The target was a bacterial protein containing a DUF4411 domain, and the sequence used may represent only one domain of it. Its site was largely helical, a patch of leucine and alanine side chains bordered by polar groups and an acidic loop. The structures described here were modelled, so every effect on binding is a prediction and none is a measurement.

Target sequence: MSDAPRRPLYAVDTNVFMDWQFRYYPTDIFSSLIERVDALVAEQRFCSPALVDEELRKVGTPELIAWSDAHTSIWVPNAEVLAAALTIQSRFPGLLDPKSEFDEADAYVIALAQLRDGIVVTQETSASEKRKPARPMYIPDVCRELGVHCITLQGLMRREGWKL

Starting design, a 65-residue minibinder: VELSPEEEAELRRRIRRLVERDFRDFDPDDPRFERLLELLERGEPGSPRLREMARIFREVFREAQ

The two are predicted to dock like this:
């Protein structure tokens, strides 16, 4: 049994993959970002529920989908997180938006972080930070209630010490 | 507390879809399925909805055999 400190696992929301893709266009400057993400994936510290992959395939570019196909170890089977995700949805029904396909995975991402003592990574802001929130709760709000760490992609870069 | 017949039917439809999406390849004796049910039953203390979901999951999974 190892007593060494564990580096945190990141449970990554759909909008992080989408934002990462748009920032990816200047390849000379951002080639090290791909390598740094690949290293986290290889360490099994950059993970998402398979439901996130399903959402990405509905709206993502062919390049992102091809990247997803090349990094299958990211995707955690939905069944592994389902009970925790349903519990979160039952406790926080305001998180649900049945009309938004991108919000369907929210509870699964939080559940993954909760089960594996990880950090949620999302670009979403809390309800109080929005001008006209469509729902009473968003991922950061639920994370705060559960005591789950919640950061942005920039926050992940800062924690890992990535300098571009 | 108690589900109406309409509420139970809707919950059963949702659970059937989850079983089809997430448990399609599970063996009916797979211990991971029993673990799911145990976690749902322990989820929110005093949540009869989660207990009803666990019961319905078991029924639906048996039907899919």
């Amino acid at each position: 049994m190892s007593d060494a400190p564990r580096r945190p696992l990141y449970a990554v929301d759909t909008n992080v993959f989408m934002d990462w893709q748009f920032r990816y266009y200047p390849t000379d400057i951002f080639s090290s970002l791909i390598e740094r993400v690949d290293a986290l994936v290889a360490e099994q510290r950059f993970c998402s529920p398979a439901l996130v992959d399903e959402e990405l395939r509905k709206v993502g570019t062919p390049e992102l989908i091809a990247w997803s196909d090349a990094h299958t170890s990211i995707w955690v089977p939905n069944a592994e997180v389902l009970a925790a995700a349903l519990t979160i949805q039952s406790r926080f029904p305001g998180l649900l938006d049945p009309k938004s396909e991108f919000d369907e995975a929210d509870a699964y991402v939080i559940a993954l972080a909760q089960l594996r003592d990880g950090i949620v990574v999302t670009q979403e802001t809390s309800a109080s930070e929005k001008r006209k929130p469509a729902r009473p709760m968003y991922i950061p709000d639920v994370c705060r209630e559960l005591g789950v760490h919640c950061i942005t992609l920039q926050g992940l870069m800062r924690r890992e010490g990535w300098k571009l | 507390v108690e589900l109406s017949p309409e509420e139970e039917a809707e919950l059963r439809r949702r659970i059937r879809r989850l079983v089809e999406r997430d448990f399609r390849d599970f063996d009916p004796d797979d211990p991971r399925f029993e673990r799911l049910l145990e976690l749902l039953e322990r989820g929110e203390p005093g949540s009869p909805r989660l207990r009803e979901m666990a019961r319905i999951f078991r029924e639906v999974f048996r039907e899919a055999q």

At the outset, binder residues L18, F23, F26, L36, L39, L40, M53 and F57 covered the target's nonpolar A79, L82, A83 and L86. Binder R21 and D22 formed hydrogen bonds to target Y108 and N78, respectively. Each mutant was made from, and compared with, the best design so far, called the parent sequence.

The first mutant changed L to M at position 18, in the binder's first helix, and ranked better. Leucine had rested against target L86, whereas the flexible methionine brushed L82, L86, D103 and Y108. Binder R17 also gained a hydrogen bond to the backbone of target E101. Either change might have helped, and the substitution was carried forward.

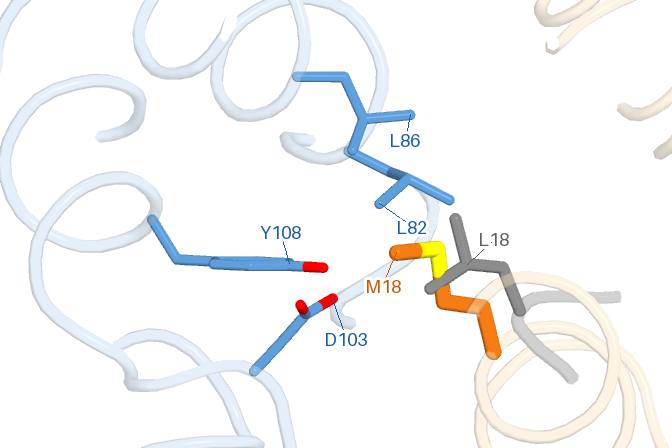
L to M at position 18 near target L82, L86, D103 and Y108, with the old side chain gray, the new one orange and target residues blue. These views use one predicted model apiece and draw its polar contacts as dashes; some don't hold up in repeat predictions, and the text doesn't count them.

With M to I at position 18, the modelled interface improved. Methionine's glancing contacts gave way to firm packing against target L82, although binder R17 lost its hydrogen bond. The stiffer, branched isoleucine probably fitted this nonpolar surface more closely, and it entered the parent sequence.

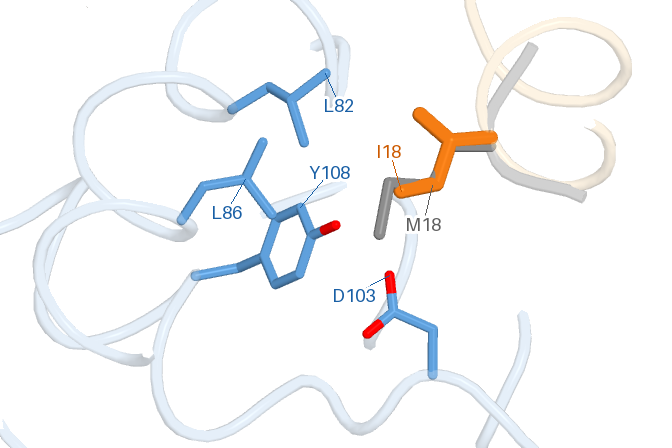
M to I at position 18, with target L82, L86, D103 and Y108.

Substituting I to V at position 18 made the binder far less likely to bind, by the model. No reliable bound arrangement emerged. Valine keeps isoleucine's branching but is one carbon shorter, so it may have failed to reach target L82.

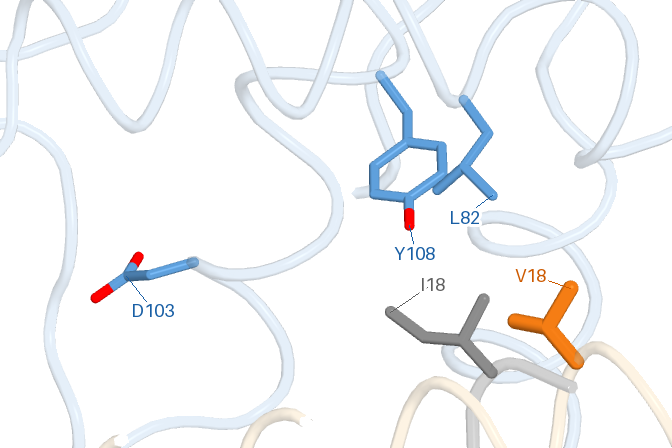
I to V at position 18, with target L82, D103 and Y108.

The mutant with R to A at position 21, also in the first helix, ranked far worse. Arginine had lain against target L51, formed a salt bridge with D103 and hydrogen-bonded to Y108. Alanine's methyl group offers neither that reach nor that charge, which probably explains why the model could not place this binder with confidence.

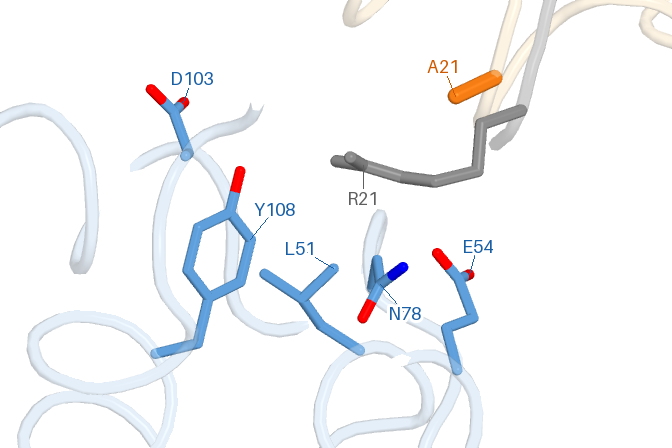
R to A at position 21, with target L51, E54, N78, D103 and Y108.

Earlier in that helix, R to S at position 14 caused the modelled interface to deteriorate. Arginine had only grazed target Q89 and D103. Serine settled against target F102, and binder R17 gained packing and a salt bridge with target E101. These gains apparently did not make up for removing a positive charge beside the acidic loop.

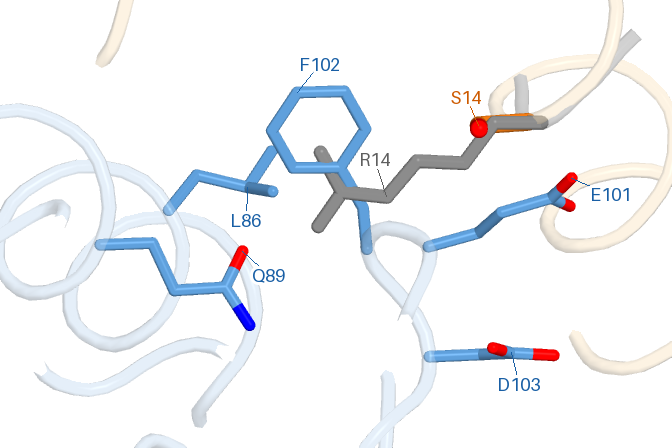
R to S at position 14, with target L86, Q89, E101, F102 and D103.

A charge reversal, R to E at position 17, ranked far worse. Arginine had lightly touched target E101, while glutamate found no lasting partner. Binder R21 traded its salt bridge with target D103 for one with E104, and binder S47 gained a hydrogen bond to target S90. Repulsion from the acidic loop plausibly shifted the helix, suggesting that even a lightly touching residue can matter through its charge.

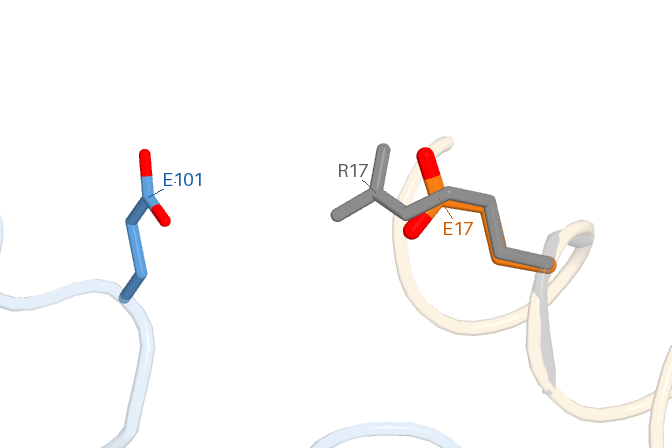
R to E at position 17, with target E101.

In the binder's second helix, L to F at position 36 improved the modelled interface greatly. Leucine had covered target L82 and A83, and phenylalanine extended that coverage to L86. Binder R17 regained its hydrogen bond to the target E101 backbone, while binder L39 and L50 lost packing against target A83 and S90, respectively. The broad ring probably filled the space above the small alanine and between the leucines. This mutant became the parent sequence.

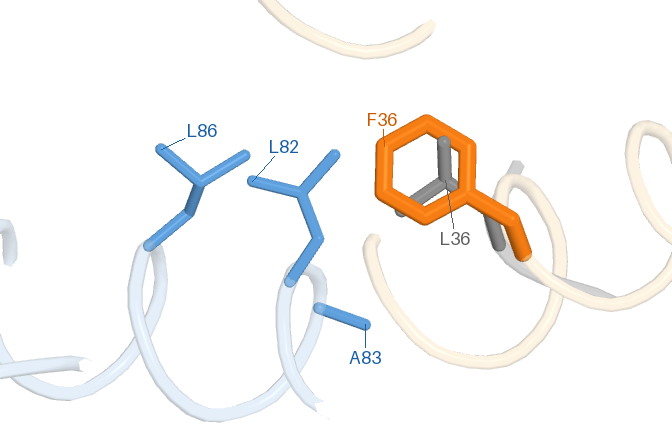
L to F at position 36, with target L82, A83 and L86.

By the model, F to Y at position 36 left the binder much less likely to bind. The ring moved from target L82, A83 and L86 to A79 and E80. Binder D22 came close to the like-charged target E54, and binder R17 lost its hydrogen bond. Burying a hydroxyl group without a partner is costly, which may have driven the ring off the nonpolar patch.

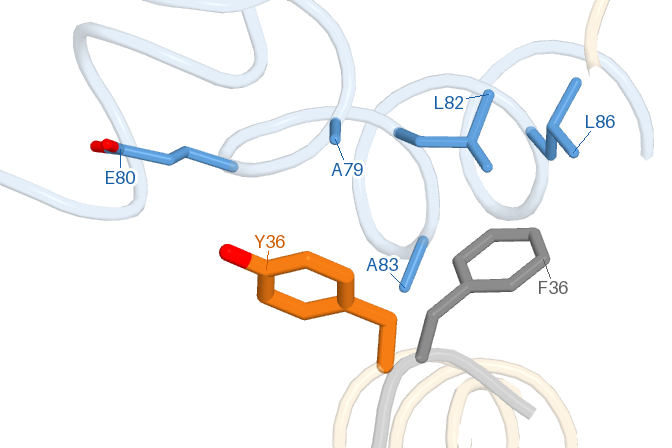
F to Y at position 36, with target A79, E80, L82, A83 and L86.

One turn along the helix, L to M at position 40 ranked worse. Both side chains lay against target A83 and L86, and binder L50 even gained contact with target S90. The contacts did not explain the decline, though methionine's greater flexibility may have carried a cost.

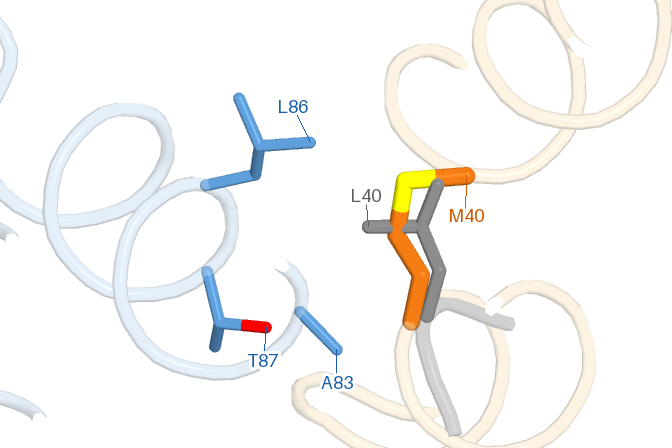
L to M at position 40, with target A83, L86 and T87.

The modelled interface deteriorated with R to Y at position 21. Arginine had packed against target L51 and E54 while bonding to D103 and Y108, but tyrosine held no consistent contact. Binder D22 approached target E54 and binder R17 lost its hydrogen bond, although binder L50 gained target S90. Taken with the alanine mutant, this suggested that the position needed a long, positively charged side chain, and that bulk alone was insufficient.

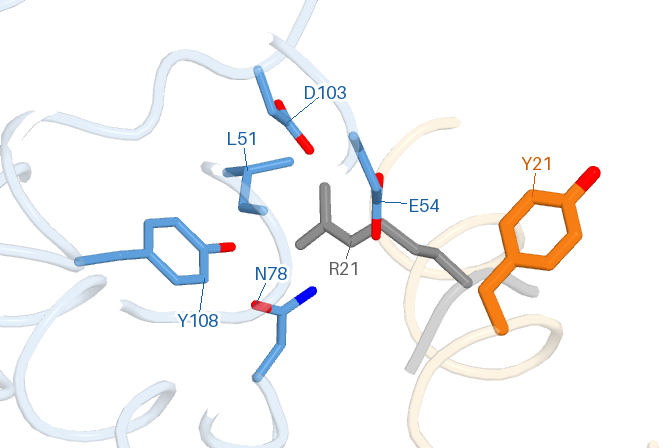
R to Y at position 21, with target L51, E54, N78, D103 and Y108.

At the end of the second helix, G to N at position 43 made binding less likely, by the model. Glycine had scarcely met target T87. Asparagine packed against it and hydrogen-bonded to both T87 and the backbone of target A83, but binder M53 lost contact with target L86. The added side chain may have propped the surfaces apart, buying polar bonds at the expense of nonpolar packing.

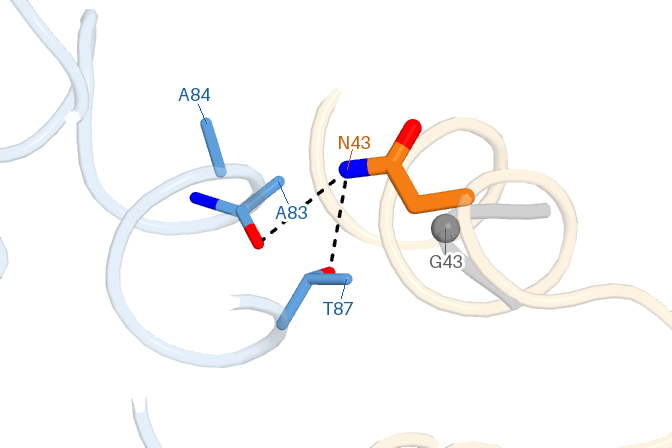
G to N at position 43, with target A83, A84 and T87.

The mutant carrying L to R at position 50, in the third helix, ranked worse. Packing against target T87 was replaced by a hydrogen bond to it. Binder D22 and F26 gained contacts with target Y108 and A79, respectively, but binder L40 left target A83, M53 left target L86, and R17 lost its hydrogen bond. A long, charged side chain seemingly loosened the neighbouring nonpolar contacts.

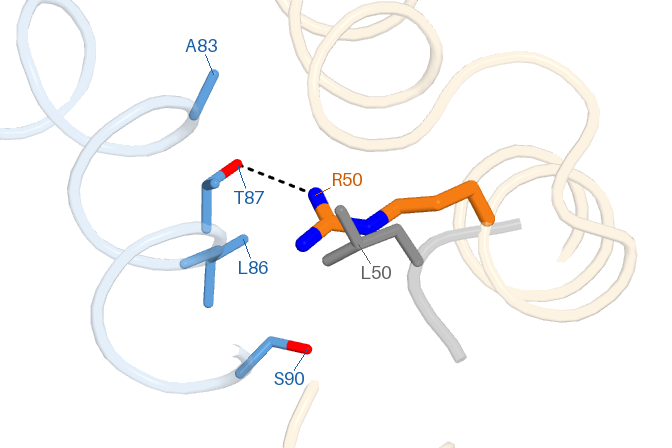
L to R at position 50, with target A83, L86, T87 and S90.

In the loop after the first helix, D to P at position 27 left the ranking essentially unchanged. Neither residue made a persistent target contact, although binder R14 lost a hydrogen bond to target Q89. The loop apparently tolerated proline's rigidity, and the parent sequence was retained.

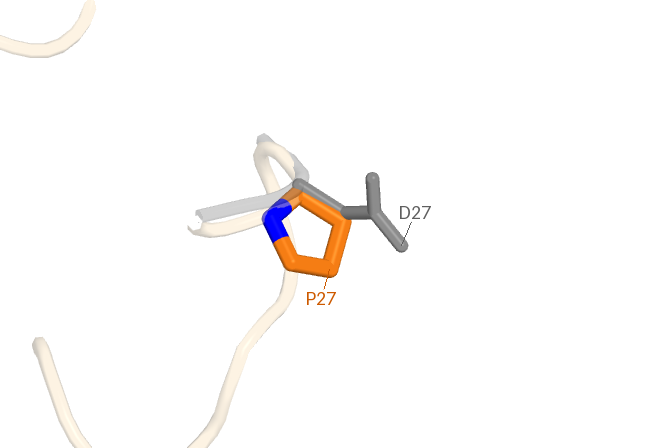
D to P at position 27, with no target residue near enough to be drawn.

Substituting L to M at position 39, in the second helix, made little difference to the modelled interface. Both side chains merely skimmed target A83, so their shape probably mattered little. Leucine stayed.

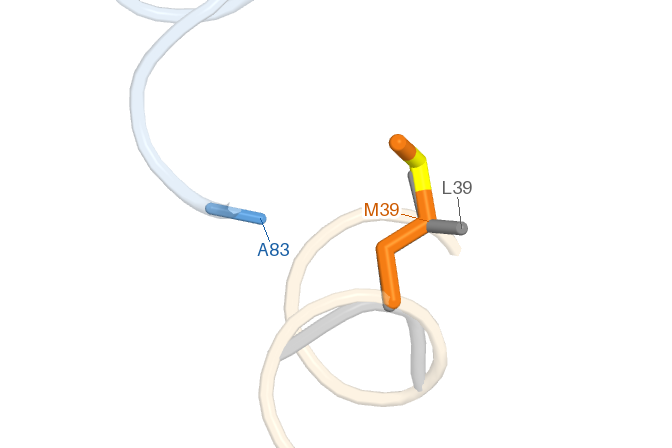
L to M at position 39, with target A83.

With F to M at position 36, the design ranked far worse. Methionine kept contact with target L82 but gave up A83 and L86. Alongside leucine and tyrosine, it suggested that this position favored a side chain that was both broad and wholly nonpolar.

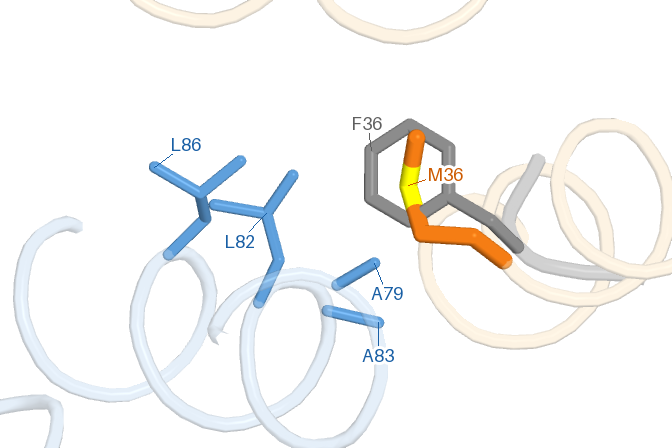
F to M at position 36, with target A79, L82, A83 and L86.

The substitution D to N at position 22, in the first helix, made the modelled interface deteriorate sharply. Aspartate had packed against and hydrogen-bonded to target N78, whereas asparagine only grazed N78, A79 and L82. Binder R21 lost target L51 and Y108 while forming a salt bridge with E54, and binder F23 lost target A79. New packing by binder I18 and L50 did not compensate. The carboxylate, a stronger hydrogen-bond acceptor than the amide, may have held this end of the helix in register.

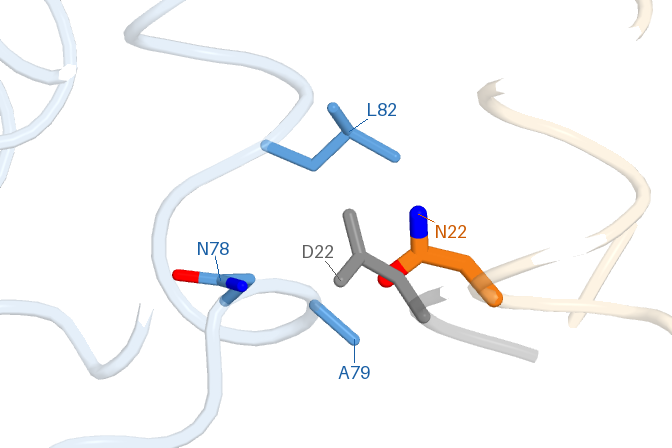
D to N at position 22, with target N78, A79 and L82.

A mutant with E to Q at position 44, in the loop after the second helix, was about as likely to bind as the parent sequence, by the model. Both residues made only faint contact with target T87, S90 and R91. The negative charge seemed to contribute little despite the nearby arginine, and the substitution was not kept.

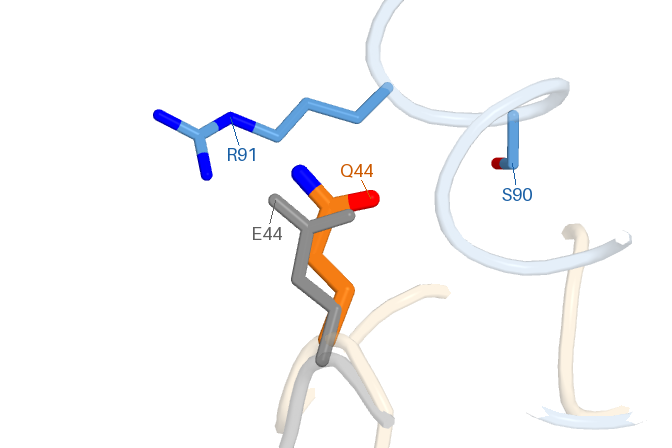
E to Q at position 44, with target S90 and R91.

Changing L to N at position 40 ranked far worse. Leucine had covered target A83 and L86, and with asparagine the model found no dependable pose. A polar amide was probably ill suited to that nonpolar surface, where even methionine had fallen short of leucine.

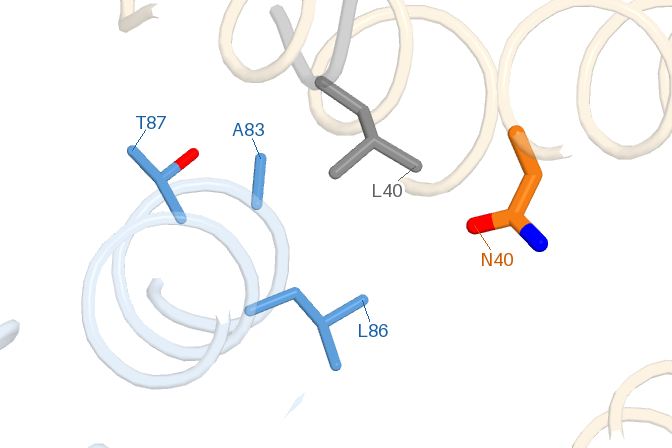
L to N at position 40, overlaid on the parent sequence's pose, with target A83, L86 and T87.

The best design overall combined L to I at position 18, reached by way of methionine, with L to F at position 36. It ranked far better than the starting design, and its interface was predicted with confidence.

Final design: VELSPEEEAELRRRIRRIVERDFRDFDPDDPRFERFLELLERGEPGSPRLREMARIFREVFREAQ

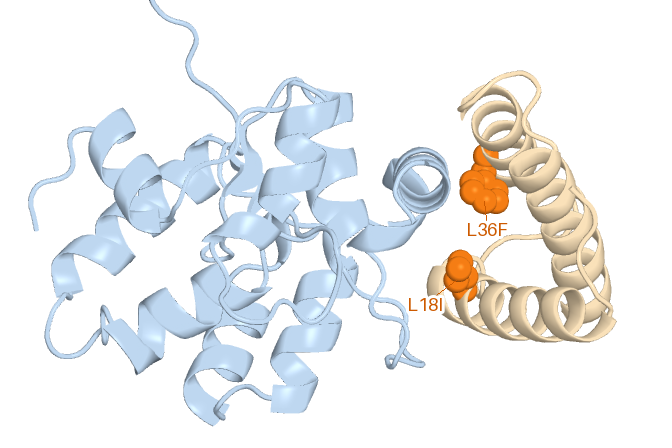
The final complex, with the target pale blue, the binder pale orange and the side chains that differ from the start as orange spheres.

The predictions favored close nonpolar coverage of target L82, A83 and L86, with isoleucine at binder position 18, phenylalanine at 36 and leucine at 40. Binder F23, M53 and F57 completed that surface but were never varied, and L50 rested against target T87. Around this core, the model preferred arginines at binder positions 14, 17 and 21, facing target E101 and D103, with R21 also reaching Y108, and aspartate at 22 for target N78. Binder positions 27, 39 and 44 tolerated the substitutions tried. The predictions disfavored smaller, more flexible or polar replacements for the retained core residues, negative charge facing the acidic loop, and new hydrogen bonds to target T87 that came at the expense of packing on L86.